# Reading a minibinder's interface with a BadM/Rrf2 family regulator

Our target was a BadM/Rrf2 family transcriptional regulator from Clostridium: MQVTNGVEQAIYVIAVLARQTDNEPLKSHVLSKILDVSDSYLRKIIRKLVIAKILKSSASKTGGISLNMSINEITFLDIFEAIGGNSSFLKLNSLGDKVIIKNLEYFNNDSDKVVCVFKEAENQYKKVLSTFTIADLLAYELENLPSIDWNLMI

Our starting design was this 63-residue minibinder: MTEAQRRQAENVERVKAMTLEELEREQEEVVRRSGGRPPSPEARQLLFVLLIAIAAKIQAARR

Computed backbone of the complex, before any changes:
């Protein structure tokens, strides 16, 4: 399945793994065939999810990729930060807080208010994303469709 | 319930009632409607549910 961004692709990777019978590991090439994406792009997404400890990976011949967290524990914030990094949303501290502070002092000492507004927006964004889990997204599907042994379908 | 959750539920209920032949025909139709372009987000949701339903029918037939 071809998708337009890494967060959406990560969600489909997790959704495929959530359907896998008994959380048995899948090889990356099995996932790439199921999702119809290049192996190199998929491995980039998987690596980010493994680093974030959402997935686990084993290189053994009986290993592969599987969930490392319950889908009830995986929040949208977890995925967003794993794929895009925490600092990519707001860069108030990037390239010198002093550059930002100097420029904001030019505008009559409103710099603390501007920073506070953006920090509050970031906190609310993170709060919303931290309350929505993958289980919330997939609940109906998981309750109403059977588990799949994807290894038997290739 | 979000729009994505509502759409997922509608897709699931529709595919549950289908035979394997109907599922495969619907899958082909969704791909055809995309016209060789990447599917829309809505089409991708349906294609994923169809993939699961097709796999489930094939798996059940192998028992």
């Amino acid at each position: 399945m071809q998708v337009t961004n890494g967060v959406e692709q990560a969600i489909y990777v997790i959704a495929v793994l959530a359907r896998q019978t008994d959380n048995e590991p899948l090889k990356s090439h099995v996932l790439s065939k199921i999702l119809d994406v290049s192996d190199s792009y998929l491995r980039k997404i998987i690596r980010k999810l493994v680093i974030a400890k959402i997935l686990k990976s084993s290189a053994s011949k009986t290993g592969g990729i599987s969930l490392n967290m319950s889908i009830n524990e995986i929040t949208f914030l977890d995925i967003f930060e794993a794929i895009g990094g925490n600092s990519s949303f707001l860069k108030l501290n990037s390239l010198g807080d002093k550059v930002i502070i100097k420029n904001l002092e030019y505008f009559n000492n409103d710099s603390d208010k501007v920073v506070c507004v953006f920090k509050e927006a970031e906190n609310q964004y993170k709060k919303v994303l931290s309350t929505f889990t993958i289980a919330d997204l997939l609940a109906y599907e998981l309750e109403n469709l059977p588990s799949i042994d994807w290894n038997l379908m290739i | 319930m979000t729009e994505a959750q509502r759409r997922q539920a509608e897709n699931v209920e529709r595919v549950k009632a289908m035979t394997l032949e109907e599922l495969e025909r619907e899958q082909e139709e969704v791909v055809r409607r995309s016209g060789g372009r990447p599917p829309s987000p809505e089409a991708r949701q349906l294609l994923f549910v169809l993939l699961i339903a097709i796999a489930a029918k094939i798996q059940a037939a192998r028992r």

Let's begin with the site. The binder's first helix lay along target residues D136 to L145. Its third helix reached from the target's E8, Y12, A15 and V16 across to the stretch from L145 to M153, which includes W150. Every structure and binding outcome here was computed by a model, and none was measured.

## 1. Q45V

We started on the binder's third helix, where Q45 only grazed the target's Y12. What Q45V produced was essentially unaltered predicted binding, so we kept the starting design. Valine grazed Y12 too, and with small contacts gained and lost elsewhere, this side chain seemed to matter little.

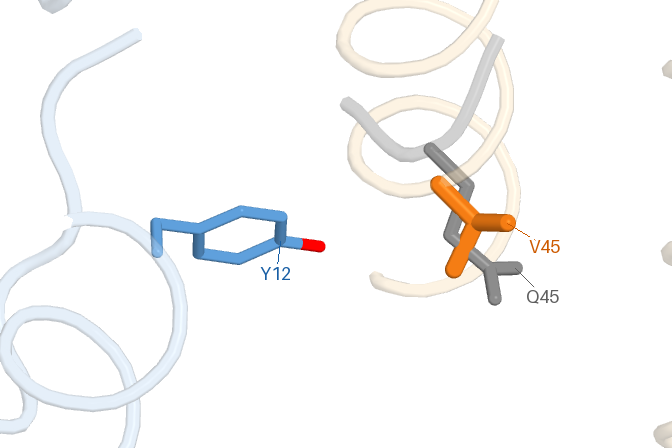
Q45V beside target Y12, with the old side chain in gray, the new one in orange and target residues in blue. Here and below, any dashes link polar atoms that lie close in one sampled model; a bond that most other predictions lack is treated as absent in the text.

## 2. K16R

On the first helix, the binder's K16 lay against the target's N144 and hydrogen-bonded to it. Versus the best design so far, K16R was predicted to bind far worse. The model could not place this mutant reliably. Arginine keeps the positive charge, but its broad, flat tip may have fitted poorly where lysine's compact amino group had sat.

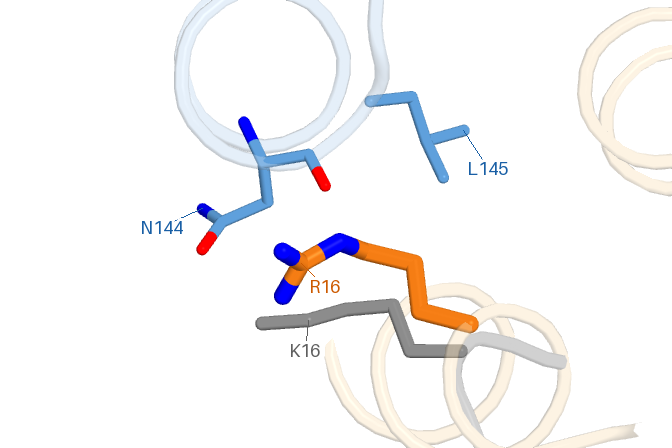
K16R laid onto the earlier pose, near target N144 and L145.

## 3. N11R

The binder's N11 had no consistent contact with the target. Owing to N11R, the modelled complex weakened. Arginine found no steady partner either. Binder K16 picked up target L145 and binder I52 lost target E141, but those shifts did not clearly explain the decline.

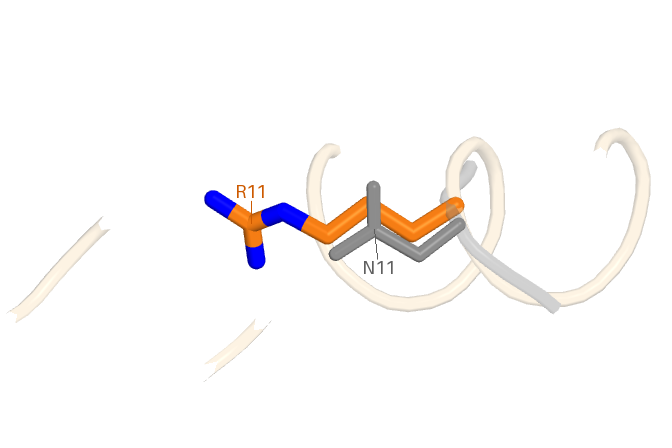
N11R, with no target residue close enough to be drawn.

## 4. V12L

Now consider the binder's V12, nestled against the target's Y140, E141 and L145. What V12L produced was much weaker predicted binding, with no dependable binding arrangement. Leucine is just as nonpolar but reaches farther, so the likely lesson was that this spot had little room to spare.

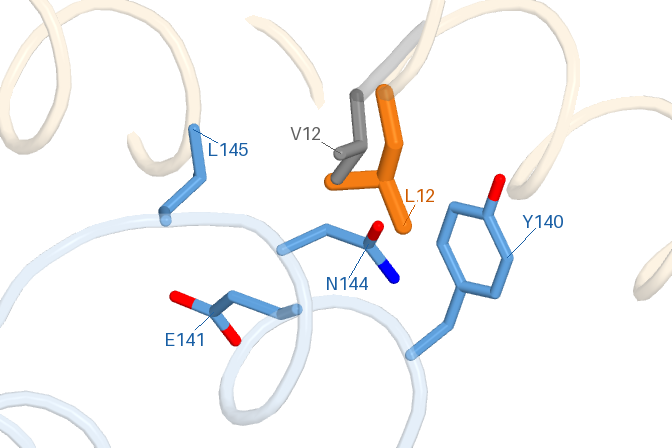
V12L laid onto the earlier pose, among target Y140, E141, N144 and L145.

## 5. Q59E

The binder's Q59 hydrogen-bonded to the target backbone at S147 and D149. Versus the best design so far, Q59E bound far worse in the prediction, and its position on the target became uncertain. Glutamate has nearly glutamine's shape, but cannot donate a hydrogen bond to a backbone carbonyl. Its negative charge may also have been unwelcome beside D149.

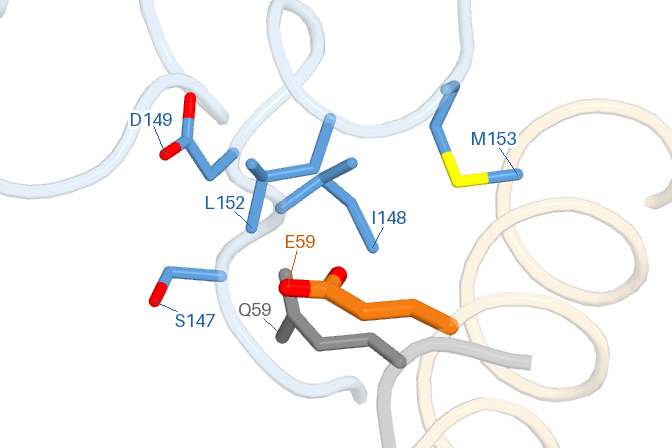
Q59E beside the target loop from S147 to D149.

## 6. F48R

The binder's F48 rested its ring on the target's Y12, A15 and V16. Owing to F48R, the computed complex weakened sharply, and no convincing pose emerged. That patch is largely nonpolar, so presumably it was a poor home for a charged group that prefers water.

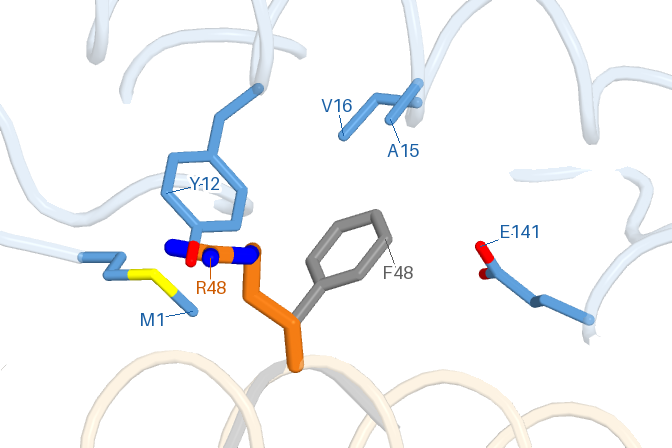
F48R laid onto the earlier pose, near target Y12, A15, V16 and E141.

## 7. K16E

We returned to the binder's K16 and its hydrogen bond to target N144, this time reversing the charge. What K16E produced was weaker predicted binding. Glutamate merely brushed the target's N144 and L145, and the hydrogen bond was gone. Notice that arginine had fared worse still, so lysine's reach and shape probably mattered beyond its charge.

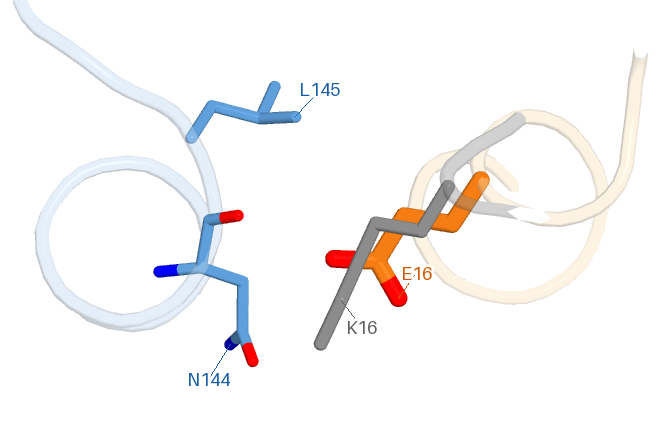
K16E near target N144 and L145.

## 8. R44K

The binder's R44 formed a salt bridge with the target's E8. Versus the best design so far, R44K was expected to bind far worse. The model settled on no trustworthy arrangement. Lysine can form salt bridges too, but perhaps this position needed arginine's extra length or broader tip.

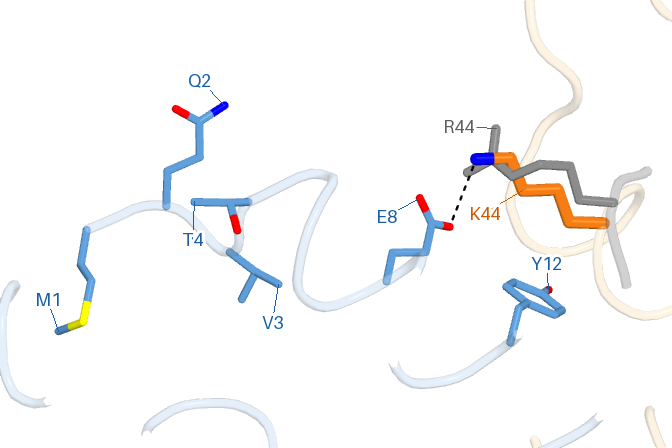
R44K near target E8 and Y12.

## 9. Q8T

Back on the first helix, the binder's Q8 hydrogen-bonded to the target's E141. Owing to Q8T, the predicted complex weakened greatly, leaving the binder's placement in doubt. Threonine was probably too short to reach E141, and its branching next to the backbone is also less favorable in a helix.

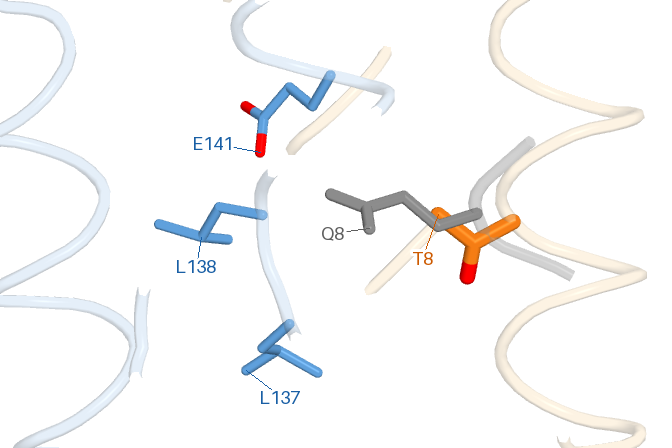
Q8T laid onto the earlier pose, near target L137, L138 and E141.

## 10. L47W

The binder's L47, on the third helix, made no lasting contact with the target. What L47W produced was tighter predicted binding, and this mutant became the best design so far. Tryptophan reached the target's L35, plausibly covering nonpolar surface that leucine could not. Meanwhile, binder R44 traded its salt bridge with target E8 for contact with target Y12.

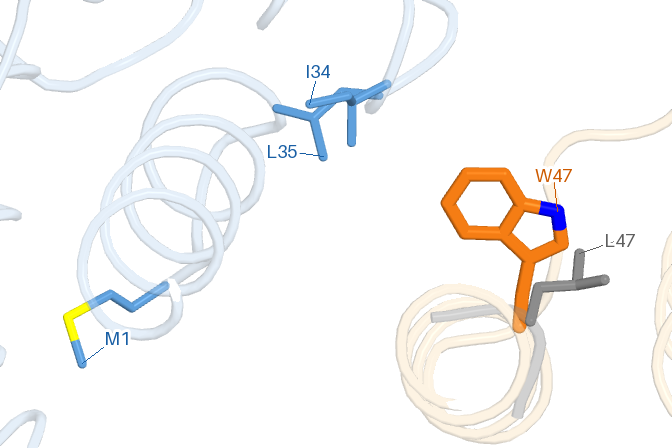
L47W near target I34 and L35.

## 11. V49F

With W47 in place, we came to the binder's V49, which only skimmed the target's L145. Versus the best design so far, V49F was predicted to bind worse. The ring met target E141, and binder R44 regained its salt bridge, but R44 lost target Y12 and binder I52 lost target L145. A bulky ring beside a charged residue may have disturbed better packing nearby.

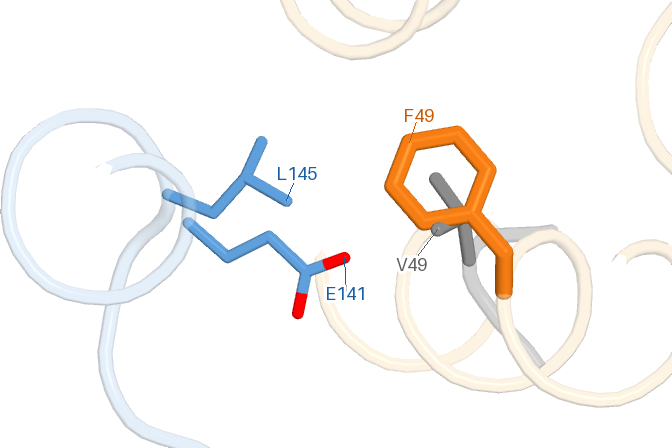
V49F near target E141 and L145.

## 12. I52V

The binder's I52 sat among the target's R19, E141, L145 and W150. Owing to I52V, the modelled complex strengthened, and we carried V52 forward alongside W47. Valine kept the hydrophobic partners, L145 and W150, and gave up the charged ones. Along the first helix, binder T2 gained target F132, binder Q5 settled against target D136, and binder V12 exchanged target L145 for N144. Removing one carbon may have let the binder seat more comfortably.

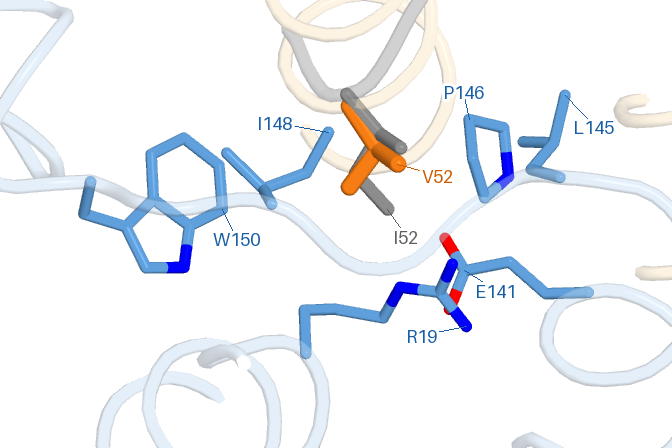
I52V among target R19, E141, L145 and W150.

## 13. K16T

In this updated design, the binder's K16 still hydrogen-bonded to the target's N144. What K16T produced was far weaker computed binding. Threonine hardly reached target N144 or L145, and the binder shifted its pose. Taken with arginine and glutamate, this suggested that lysine's long chain and small donor tip helped hold the first helix in place.

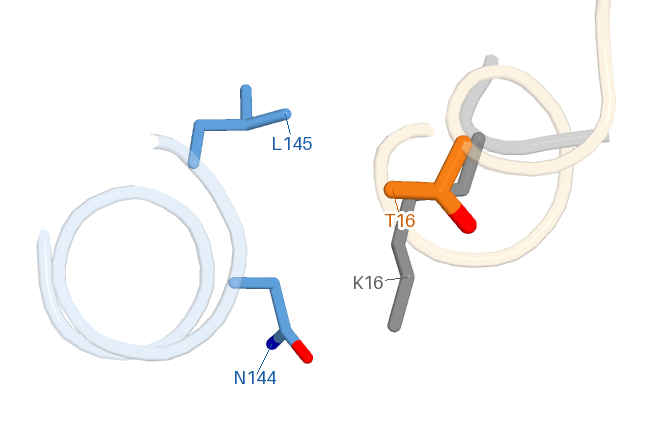
K16T near target N144 and L145.

## 14. V52A

The binder's V52 was in contact with the target's L145 and W150. Versus the best design so far, V52A bound far worse in the model. Alanine made only glancing contacts. Binder Q8 gained a hydrogen bond to target E141, but binder F48 lost target A15 and the backbone of binder Q45 lost its bond to target Y12. The pocket seemed sensitive to size, with isoleucine a little large and alanine too small.

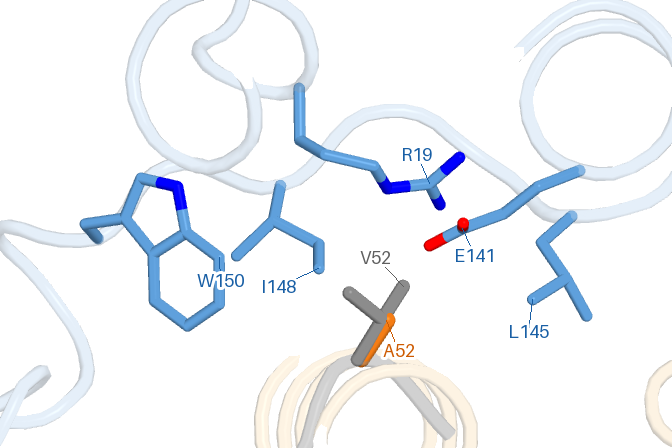
V52A among target R19, E141, L145, I148 and W150.

## 15. A4L

Near the binder's N-terminus, A4 lightly brushed the target's L137. With A4L, the predicted complex stayed about as strong as before, so we kept alanine. Leucine did reach the target's F132 and L137, but binder T2, Q5 and V12 lost packing against target F132, D136 and N144, respectively. The gains and losses apparently cancelled.

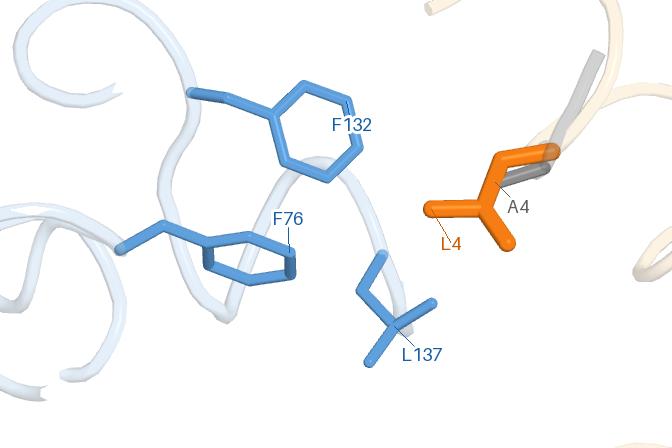
A4L near target F132 and L137.

## 16. F48Y

We revisited the binder's F48, still lying on the target's Y12, A15 and V16. What F48Y produced was weaker predicted binding. Tyrosine hydrogen-bonded to target E141 and the backbone of target A15, yet it lost target V16, and the binder's first helix gave up some packing. Those new bonds may not have repaid the cost of taking a hydroxyl out of water. As with arginine, added polarity seemed ill-suited here.

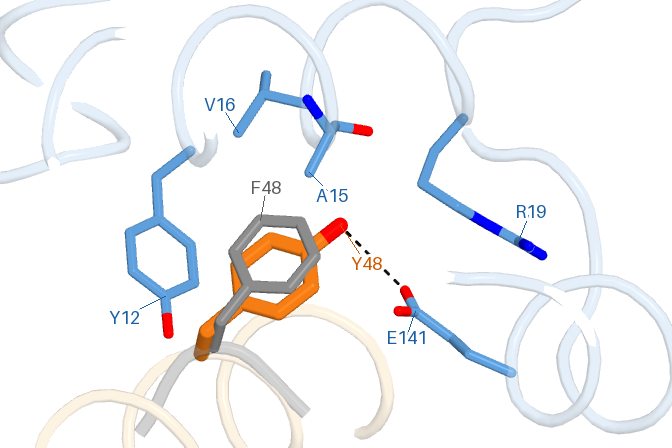
F48Y among target Y12, A15, V16, R19 and E141.

## What this target wants from a binder

The best design overall carried L47W and I52V, and was predicted to bind far better than the start, with a confidently modelled interface.

Here is its sequence: MTEAQRRQAENVERVKAMTLEELEREQEEVVRRSGGRPPSPEARQLWFVLLVAIAAKIQAARR

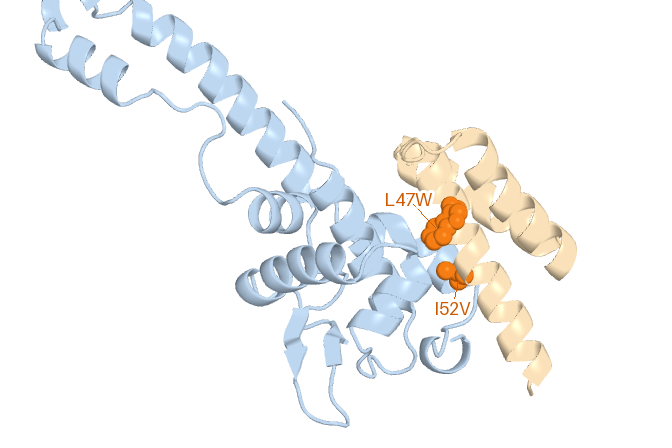
The whole final complex, with the target in pale blue, the binder in pale orange and the changed side chains W47 and V52 as orange spheres.

So what should you take away? The predictions favored a fitted hydrophobic face on the binder's third helix: tryptophan at 47 to reach target L35, phenylalanine at 48 over target Y12, A15 and V16, and valine at 52 against target L145 and W150. Binder L51, A55, A56 and I58 extended that face, though none was mutated. On the first helix, valine at 12 was favored over leucine beside target Y140.

Around that core, the predictions favored particular polar side chains on the binder: lysine at 16 for target N144, glutamine at 59 for the target's loop backbone, and arginine at 44, which in the final model both touched target Y12 and bridged to E8 again. Glutamine at 8 was favored over threonine, although its hydrogen bond was absent from the final model.

The changes to avoid, by these predictions, were extra bulk at binder positions 12 and 49, alanine at 52, polarity at 48, an acid at 59 and arginine at 11. Positions 4 and 45 tolerated what was tried. Even swapping lysine and arginine proved costly in the model, and new contacts alone were no guarantee of a better design.